Researcher: The target is a glutaredoxin domain-containing protein, with this sequence: MRNSGSDMSVYVLVGRVDCPHCSSAMGLLRDSRIAVQYYSLNDSKWVLDLFKKSGIKTVPQIWDAEGNHIGGYTELKTLLKGD

The starting nanobody, numbered sequentially along its chain, is: QVQLQESGGGLVQAGGSLRLSCAASGRTSSIIAVGWFRQAPGTEREFVAAIIWFSGSTYYADSVKGRFTISIDKAKNTVYLQMNSLKPEDTAVYYCAASAFYMGRRDPDYWGQGTQVTVSS

Structure prediction before any mutation:
């Protein structure tokens, strides 16, 4: 089961302000009709610190509706445009 | 709005264990991260552990690594803190806290009311 979030089963994009790749990723998801929730790391220092501890050093970072880590813009583009 | 309610606190002997629960309700789809923080009298609130809601990634303060485990049951919208090998210095009020999409001015955005953990020697 995709747990309690089936109606909340959307992609998640973690980004920052002034991030061209974040804008490109959001555009790609929009063009593909994929629902996504955006989170800006500018909004919370403690969450930013958590992502840094996990070794994530770049934005955007994207997770699919099942919580699987896709990666950044390049990985998303490959997923949505390639086979 | 997200509401958080802690439970599972109590009195325990040093070396013992407790499991805290943090039940989330309301707009739980907006939650990004849930953390446990603690505060002993006369001290500042300190970070204990956190979990990223959508990925399950976990993080711990150095003082609790190897003794505490945070986990999530998304079906129940509940985050757990399993606390093992408890020490008197773990005595504190433990707070569940969360940050959510579209909030961002508070750090974290939501707080529970706290549950007391007392570890006697």
């Amino acid at each position: 089961m995709r747990n309690s979030g089936s109606d909340m089963s959307v992609y998640v994009l973690v980004g920052r302000v002034d991030c061209p790749h974040c804008s490109s990723a959001m555009g790609l998801l929009r063009d593909s009709r994929i629902a996504v929730q955006y989170y800006s790391l500018n909004d919370s220092k403690w969450v930013l610190d958590l992502f840094k501890k996990s070794g994530i050093k770049t934005v955007p970072q994207i997770w699919d509706a099942e919580g699987n880590h896709i990666g950044g813009y390049t990985e998303l583009k490959t997923l949505l445009k390639g086979d | 709005q997200v509401q958080l309610q802690e439970s599972g606190g109590g009195l325990v002997q040093a070396g013992g264990s407790l499991r805290l629960s943090c039940a989330a309700s309301g707009r739980t789809s907006s939650i990004i991260a849930v953390g446990w923080f603690r505060q002993a009298p006369g001290t500042e609130r300190e970070f204990v552990a956190a979990i990223i809601w959508f990925s399950g990634s976990t993080y711990y303060a150095d003082s609790v690594k190897g003794r505490f485990t945070i986990s999530i049951d998304k079906a129940k919208n509940t985050v757990y803190l399993q606390m093992n090998s408890l020490k008197p210095e773990d005595t504190a009020v433990y707070y569940c806290a969360a940050s959510a999409f579209y909030m961002g001015r508070r750090d974290p955005d939501y707080w529970g009311q706290g549950t007391q953990v007392t570890v006697s020697s």

Modeller: All structures and binding outcomes here are computed, not measured.

Researcher: What does Phe101→Leu/Asp107→Arg/Pro108→Val do to the nanobody's CDR3?

Modeller: It ranks far lower than the starting design, which remains the baseline. The pose shifts, and Leu101 keeps target Gln37 and Tyr39 but loses Val12 and Tyr38. Arg107 hydrogen-bonds to target Ser44 and the Asp43 backbone, but both it and Val108 give up contact with Trp46. Poorer coverage of that large target ring may contribute.

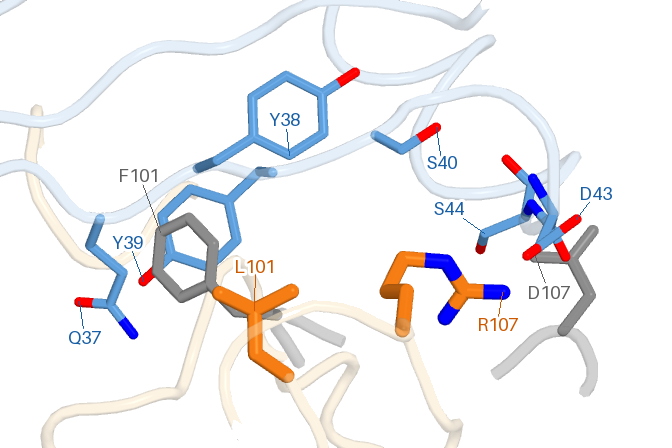
Asp107→Arg and Phe101→Leu near target Gln37, Tyr39, Asp43 and Ser44, with the old binder laid onto the new pose, old side chains gray, new ones orange and target residues blue. These views use one predicted model apiece and draw its polar contacts as dashes; the text counts only contacts that most of the models share.

Researcher: And Phe54→Tyr/Phe101→Thr/Arg105→Gln?

Modeller: This is predicted to bind more tightly and becomes the baseline. In a shifted pose, Tyr54 in CDR2 stays on target Trp63 and trades Val12 for Gly67. Thr101 gives up phenylalanine's broad packing but hydrogen-bonds to target Gln37, whose amide suits a hydroxyl partner. Position 105 makes no lasting contact either way.

Binder Ile32 gains target Val14 and Phe51, and Ala33 gains Val47, though the hydrogen bonds from Ser99 to target Trp46 and Asp107 to target Ser44 disappear. The extra hydrophobic packing may explain the gain, but no swap is isolated.

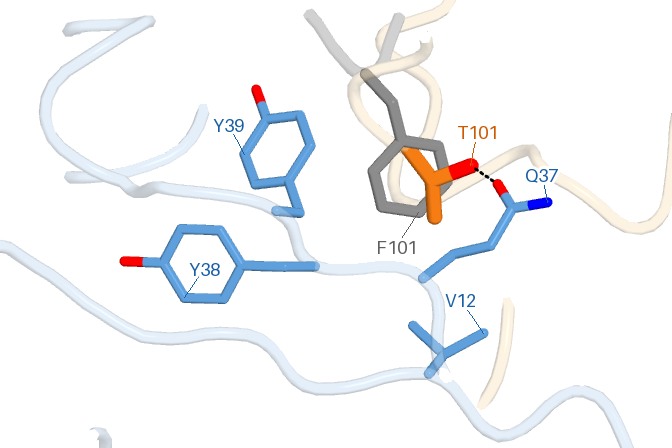
Phe101→Thr beside target Val12, Gln37, Tyr38 and Tyr39.

Researcher: How does Val34→Leu/Tyr54→Trp/Asp109→Phe compare with that baseline?

Modeller: It comes out far behind, with no reliable pose, so new contacts are unknown. Phenylalanine cannot make Asp109's hydrogen bond to target Trp46, and tryptophan may be too bulky beside target Trp63 and Gly67. Val34 only grazes the target.

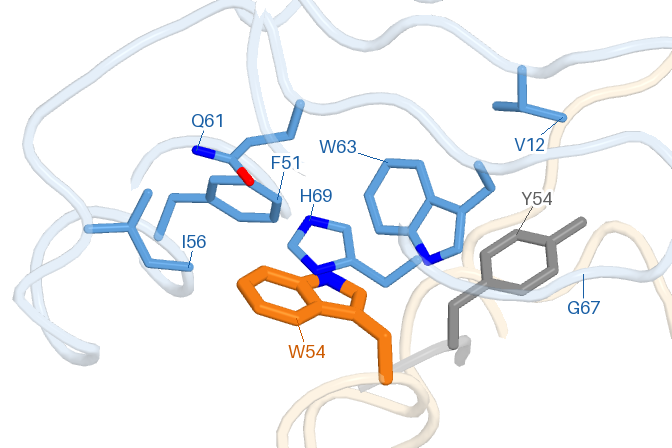
Tyr54→Trp near target Val12, Trp63 and Gly67.

Researcher: What about Tyr54→Asn/Ser57→Leu/Tyr102→Lys?

Modeller: Predicted affinity is much lower, and the binder's placement is uncertain. Ser57 and Tyr102 are peripheral in the baseline, so one plausible cost is losing the ring that lies against target Trp63.

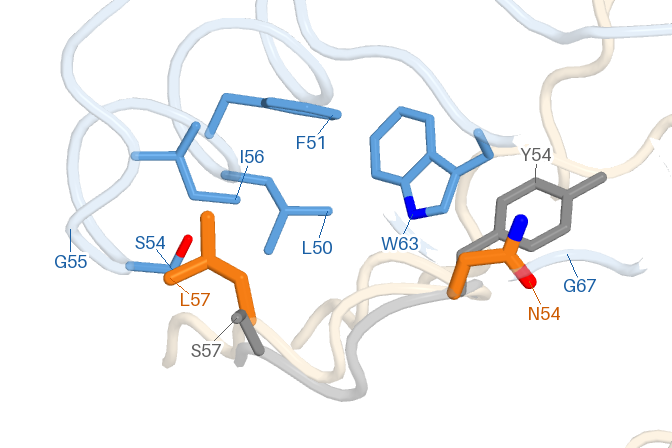
Tyr54→Asn and Ser57→Leu near target Leu50, Ser54, Trp63 and Gly67, with the variant laid onto the earlier pose.

Researcher: Gly35→Ala/Ile51→Asp/Ile52→Leu?

Modeller: That ranks far lower, without a dependable pose. Ile52 packs against target Leu50, Phe51 and Ile56, where leucine's different branching might fit poorly. Gly35 and Ile51 hardly reach the target, but a charge at 51, usually an inward-facing position, could disturb the nanobody itself.

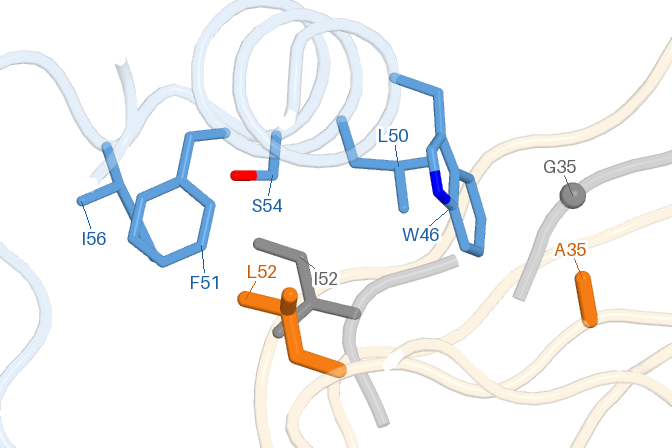
Ile52→Leu and Gly35→Ala near target Trp46, Leu50, Phe51 and Ile56.

Researcher: What happens with Ile32→Phe/Tyr54→Phe/Thr101→Gly?

Modeller: It is predicted to bind much more weakly. Phe32 in CDR1 keeps isoleucine's partners and adds target Val47, but the pose moves. Phe54 trades target Trp63 and Gly67 for Val12, and Gly101 holds Gln37 only through its backbone. Binder Ala33 loses target Val47, and Ile52 loses Phe51 and Ile56. The larger ring at 32 may gain contact at its neighbours' expense.

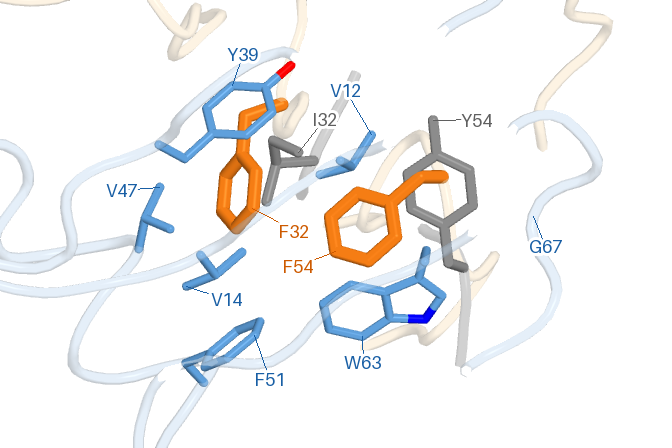
Ile32→Phe and Tyr54→Phe among target Val12, Val14, Tyr39, Val47, Phe51 and Trp63.

Researcher: How does Gly35→Lys/Ser55→Arg/Tyr59→Asn fare?

Modeller: The set is predicted to be strongly deleterious, and no trustworthy pose emerges. Tyr59's ring, which rests on target Leu50 and Lys53, is removed. Long cationic chains also replace small residues that skim target Trp46 and Ile56, possibly crowding those hydrophobic groups.

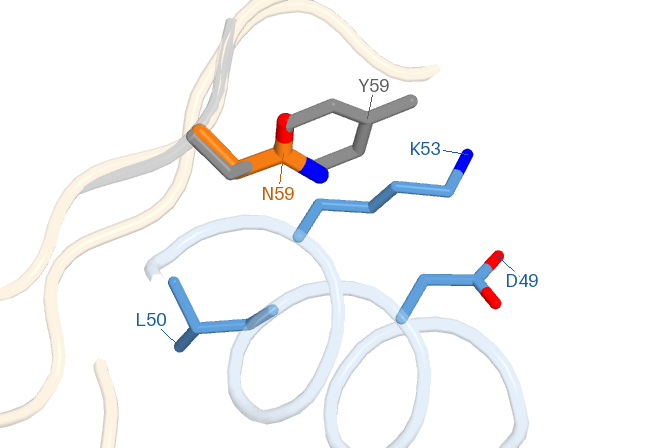
Tyr59→Asn near target Asp49, Leu50 and Lys53, with the variant laid onto the earlier pose.

Researcher: And Ala33→Asp/Tyr54→Phe/Thr101→Gly?

Modeller: It falls far behind in the prediction, with the pose unresolved. Ala33's methyl sits against target Trp46 and Val47, where burying a carboxylate would probably be costly. The other swaps also appeared alongside Ile32→Phe and may share the blame.

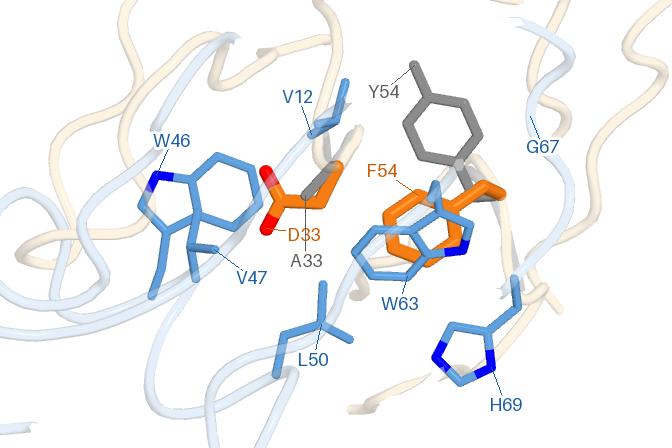
Tyr54→Phe and Ala33→Asp near target Trp46, Val47, Trp63 and Gly67, with the variant laid onto the earlier pose.

Researcher: What of Ile32→Leu/Ile51→Tyr/Ile52→Val?

Modeller: Predicted affinity drops sharply, and the placement is unreliable. Ile32 and Ile52 both meet target Phe51, so reshaping one and shortening the other could loosen that patch despite preserving hydrophobicity. The bulk of Tyr51 is another suspect.

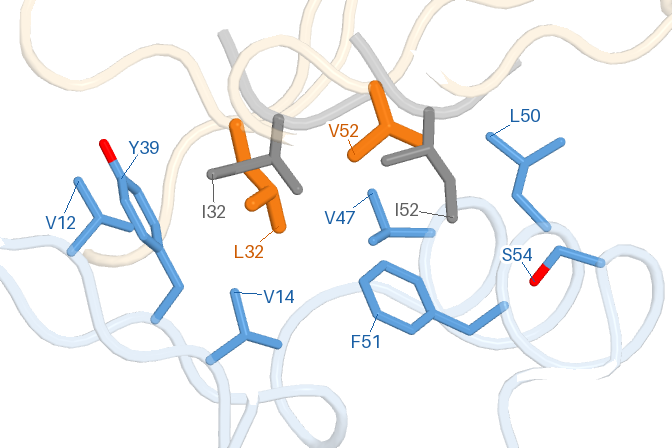
Ile32→Leu and Ile52→Val near target Val14, Tyr39, Leu50 and Phe51.

Researcher: Ile51→Met/Ser57→Thr/Thr101→Asn?

Modeller: This ranks much lower and finds no convincing pose. Of the replaced residues, only Thr101 engages the target appreciably, at Gln37. Asparagine can hydrogen-bond too, so the contacts leave this large drop unexplained.

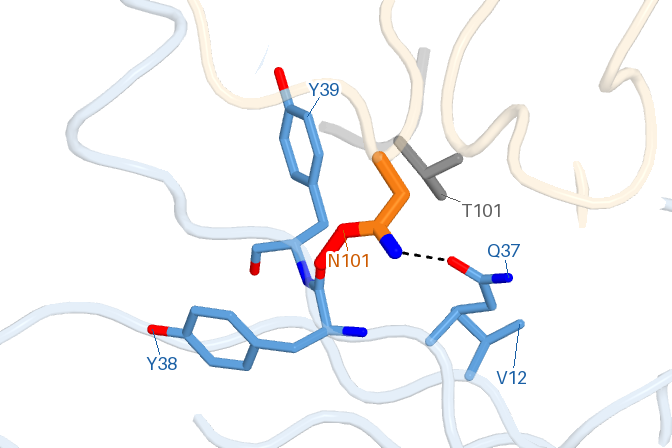
Thr101→Asn beside target Gln37, Tyr38 and Tyr39.

Researcher: How about Tyr59→Asn/Ser99→Asn/Asp109→Glu?

Modeller: It is predicted to bind more weakly. Asn59 still meets target Leu50 and Lys53. Asn99 keeps serine's hydrogen bond to target Tyr39 and adds packing on Val47, while Glu109 bonds to Ser44 as well as Trp46. Binder Ile52 loses target Ile56. That loss, or the smaller surface at 59, may outweigh the additions.

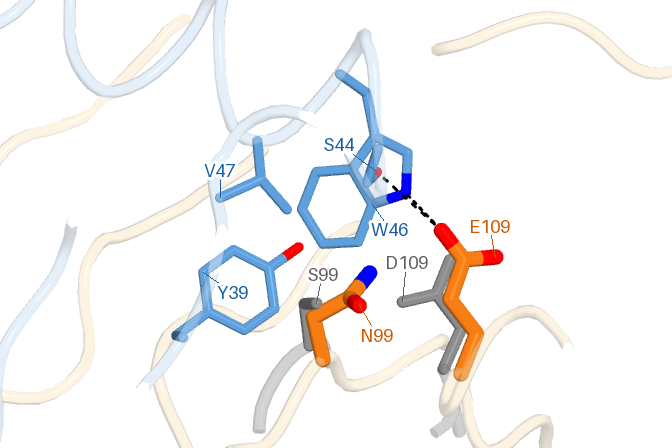
Ser99→Asn and Asp109→Glu near target Tyr39, Ser44, Trp46 and Val47.

Researcher: What does Ile32→Met/Ala97→Leu/Asp109→Tyr do?

Modeller: It comes out far behind, with no settled pose. Flexible methionine may fit less snugly than Ile32 among target Val14, Tyr39 and Phe51. The other swaps add bulk near target Trp46 and remove the carboxylate that bonds to it.

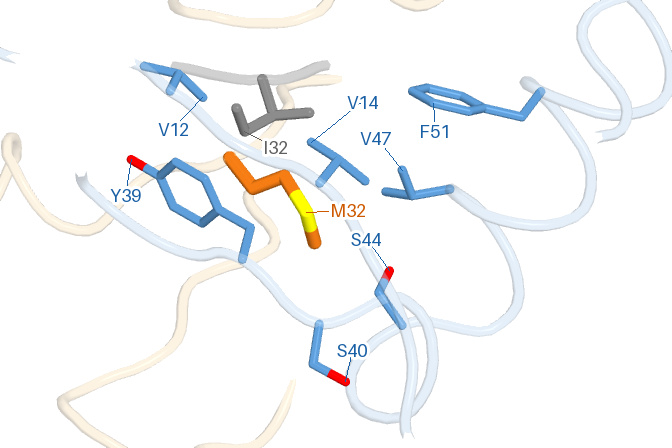
Ile32→Met near target Val14, Tyr39 and Phe51.

Researcher: And Gly35→Trp/Tyr54→Ile/Asp109→Tyr?

Modeller: The predicted effect is strongly deleterious, and the pose is uncertain. Target Trp63 loses its aromatic partner, and Trp46 loses its acidic one. A tryptophan at 35 may also need more room than glycine leaves.

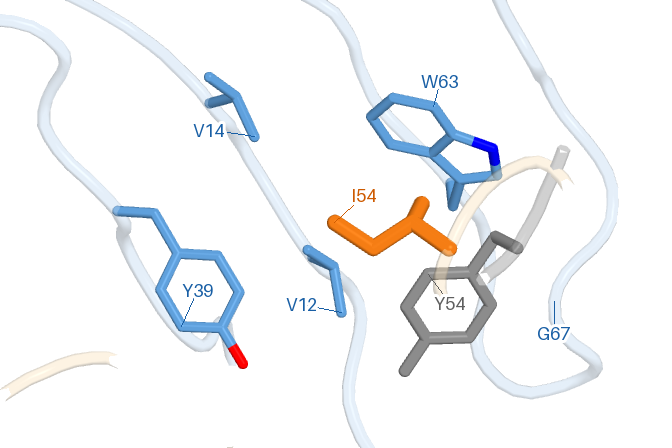
Tyr54→Ile near target Val12, Trp63 and Gly67.

Researcher: Ile32→Pro/Val34→Asn/Ala50→Ser?

Modeller: That ranks far lower, with no credible placement. Proline could distort CDR1 where Ile32 meets the target, and asparagine makes a typically buried position polar. Serine adds a hydroxyl where Ala50 packs against target Trp46 and Leu50, which may suit it poorly.

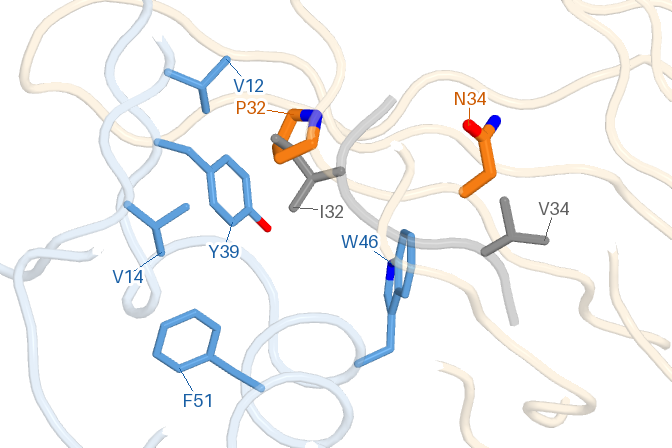
Ile32→Pro and Val34→Asn near target Val14, Tyr39, Trp46 and Phe51.

Researcher: What happens with Tyr59→Arg/Thr101→Asn/Tyr102→Leu?

Modeller: Predicted binding is much weaker. In a shifted pose, Arg59 forms a salt bridge with target Asp49 but lies close to positively charged Lys53. Asn101 leaves target Gln37 to bond with the Tyr38 backbone, Leu102 makes no stable contact, and Ile52 loses target Ile56. Repulsion and lost contacts may outweigh the salt bridge.

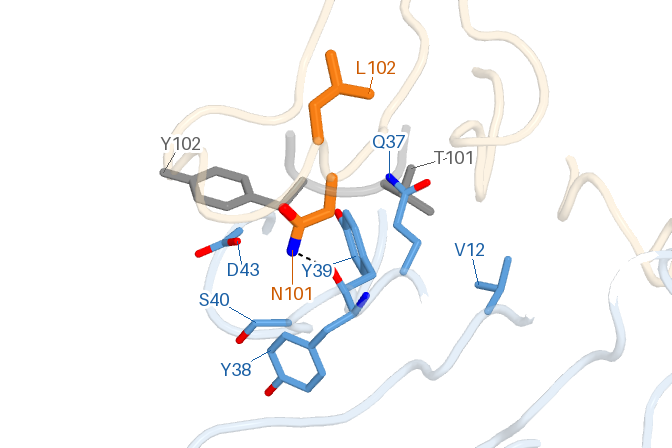
Thr101→Asn and Tyr102→Leu near target Gln37, Tyr38, Tyr39 and Asp43.

Researcher: How does Tyr54→Phe/Thr58→Ile/Ala98→Gly compare?

Modeller: It lands far behind in the prediction. Phe54 keeps target Trp63 and swaps Gly67 for Val12, while positions 58 and 98 contribute little directly. The pose shifts, separating binder Ile32 from target Val14, Ala33 from Val47 and Ile52 from Ile56. Tyrosine's hydroxyl may help set the pose, although glycine could also loosen CDR3.

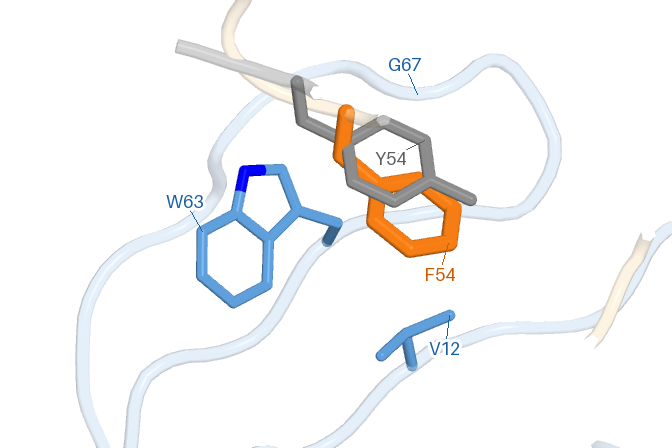
Tyr54→Phe beside target Val12, Trp63 and Gly67.

Researcher: And Thr58→Ile/Tyr102→Arg/Asp109→Glu?

Modeller: Predicted affinity is higher, and this becomes the baseline. Where Tyr102 only brushed target Asp43, Arg102 forms a salt bridge. Glu109 preserves the hydrogen bond to target Trp46, and position 58 stays peripheral. Binder Tyr54 gains target Val12, Thr101 gains Tyr38 and Pro108 gains Asp43, while Tyr59 loses Leu50. The charge pair is a plausible cause, especially as the other swaps each appeared in lower-ranked variants, but it is not isolated.

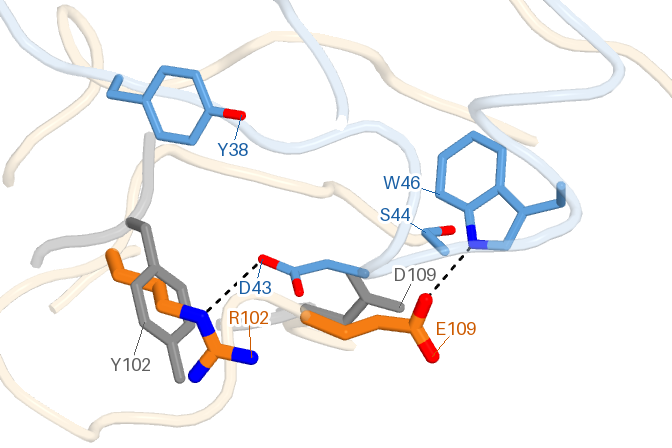
Asp109→Glu and Tyr102→Arg near target Asp43, Ser44 and Trp46.

Researcher: From there, what about Ser30→Ile/Tyr54→Thr/Ser57→Leu?

Modeller: It ranks much lower, without a reliable pose. Both serines sit at the interface's edge, whereas Tyr54 spans target Val12, Trp63 and Gly67. Threonine is probably too small to cover that surface.

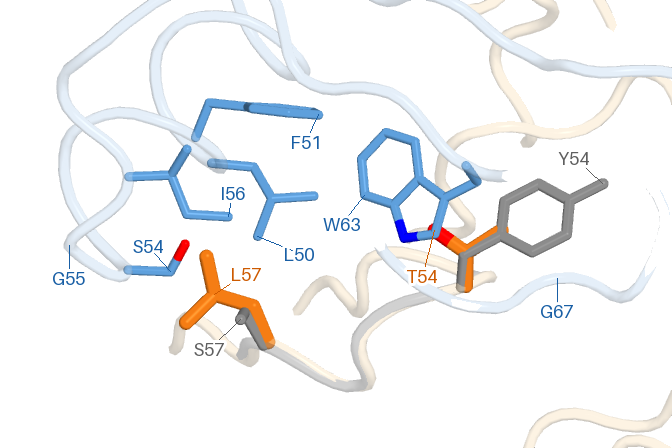
Tyr54→Thr and Ser57→Leu near target Leu50, Ser54, Trp63 and Gly67, with the variant laid onto the earlier pose.

Researcher: Ala33→Phe/Val34→Phe/Thr101→Asn?

Modeller: This is predicted to bind far more weakly, and its placement is doubtful. A ring at 33 may clash with target Trp46 and Val47, and another at 34 could strain the nanobody's core. Thr101's fit along target Gln37, Tyr38 and Tyr39 is also at risk.

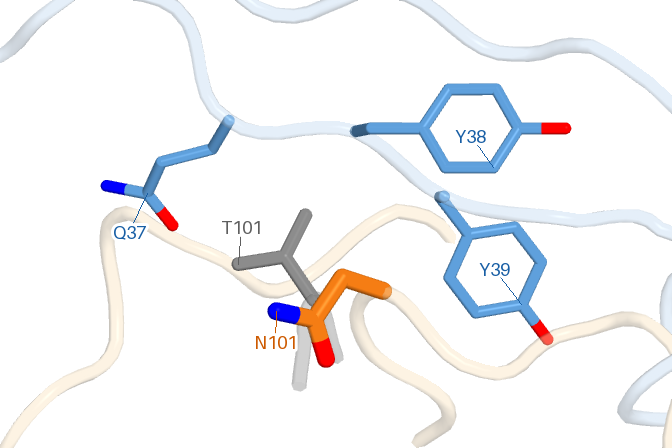
Thr101→Asn beside target Gln37, Tyr38 and Tyr39, with the variant laid onto the earlier pose.

Researcher: Which design is best overall?

Modeller: The one carrying Phe54→Tyr/Thr58→Ile/Phe101→Thr/Tyr102→Arg/Arg105→Gln/Asp109→Glu. It ranks far higher than the start and has a confidently predicted interface.

Its sequence is: QVQLQESGGGLVQAGGSLRLSCAASGRTSSIIAVGWFRQAPGTEREFVAAIIWYSGSIYYADSVKGRFTISIDKAKNTVYLQMNSLKPEDTAVYYCAASATRMGQRDPEYWGQGTQVTVSS

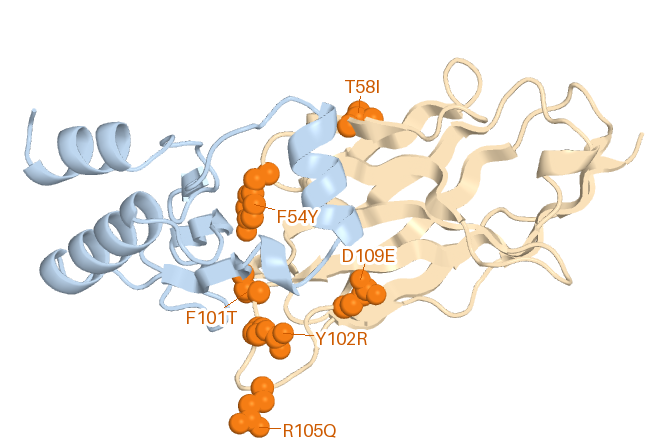
The whole final complex, with the target pale blue, the binder pale orange and side chains that differ from the start as orange spheres.

Researcher: What does this target want from a binder?

Modeller: The predictions favor a closely fitted hydrophobic centre. Binder Ile32 and Ile52 flank target Phe51, small Ala33 and Ala50 accommodate target Trp46, and framework Phe37 packs against that same ring. Tyrosine at 54 covers target Val12, Trp63 and Gly67, and tyrosine at 59 rests on Lys53.

In CDR3 they favor matched polar groups: Ser99 for target Tyr39, Thr101 for Gln37, Arg102 for Asp43 and an acid at 109 for Trp46.

They disfavor bulk or charge at the small central positions, reshaping the isoleucines, replacing Tyr54 and putting an aromatic at 109. Because swaps always came in groups, these preferences are inferences, but added contacts repeatedly fail to pay off when existing hydrophobic packing is lost.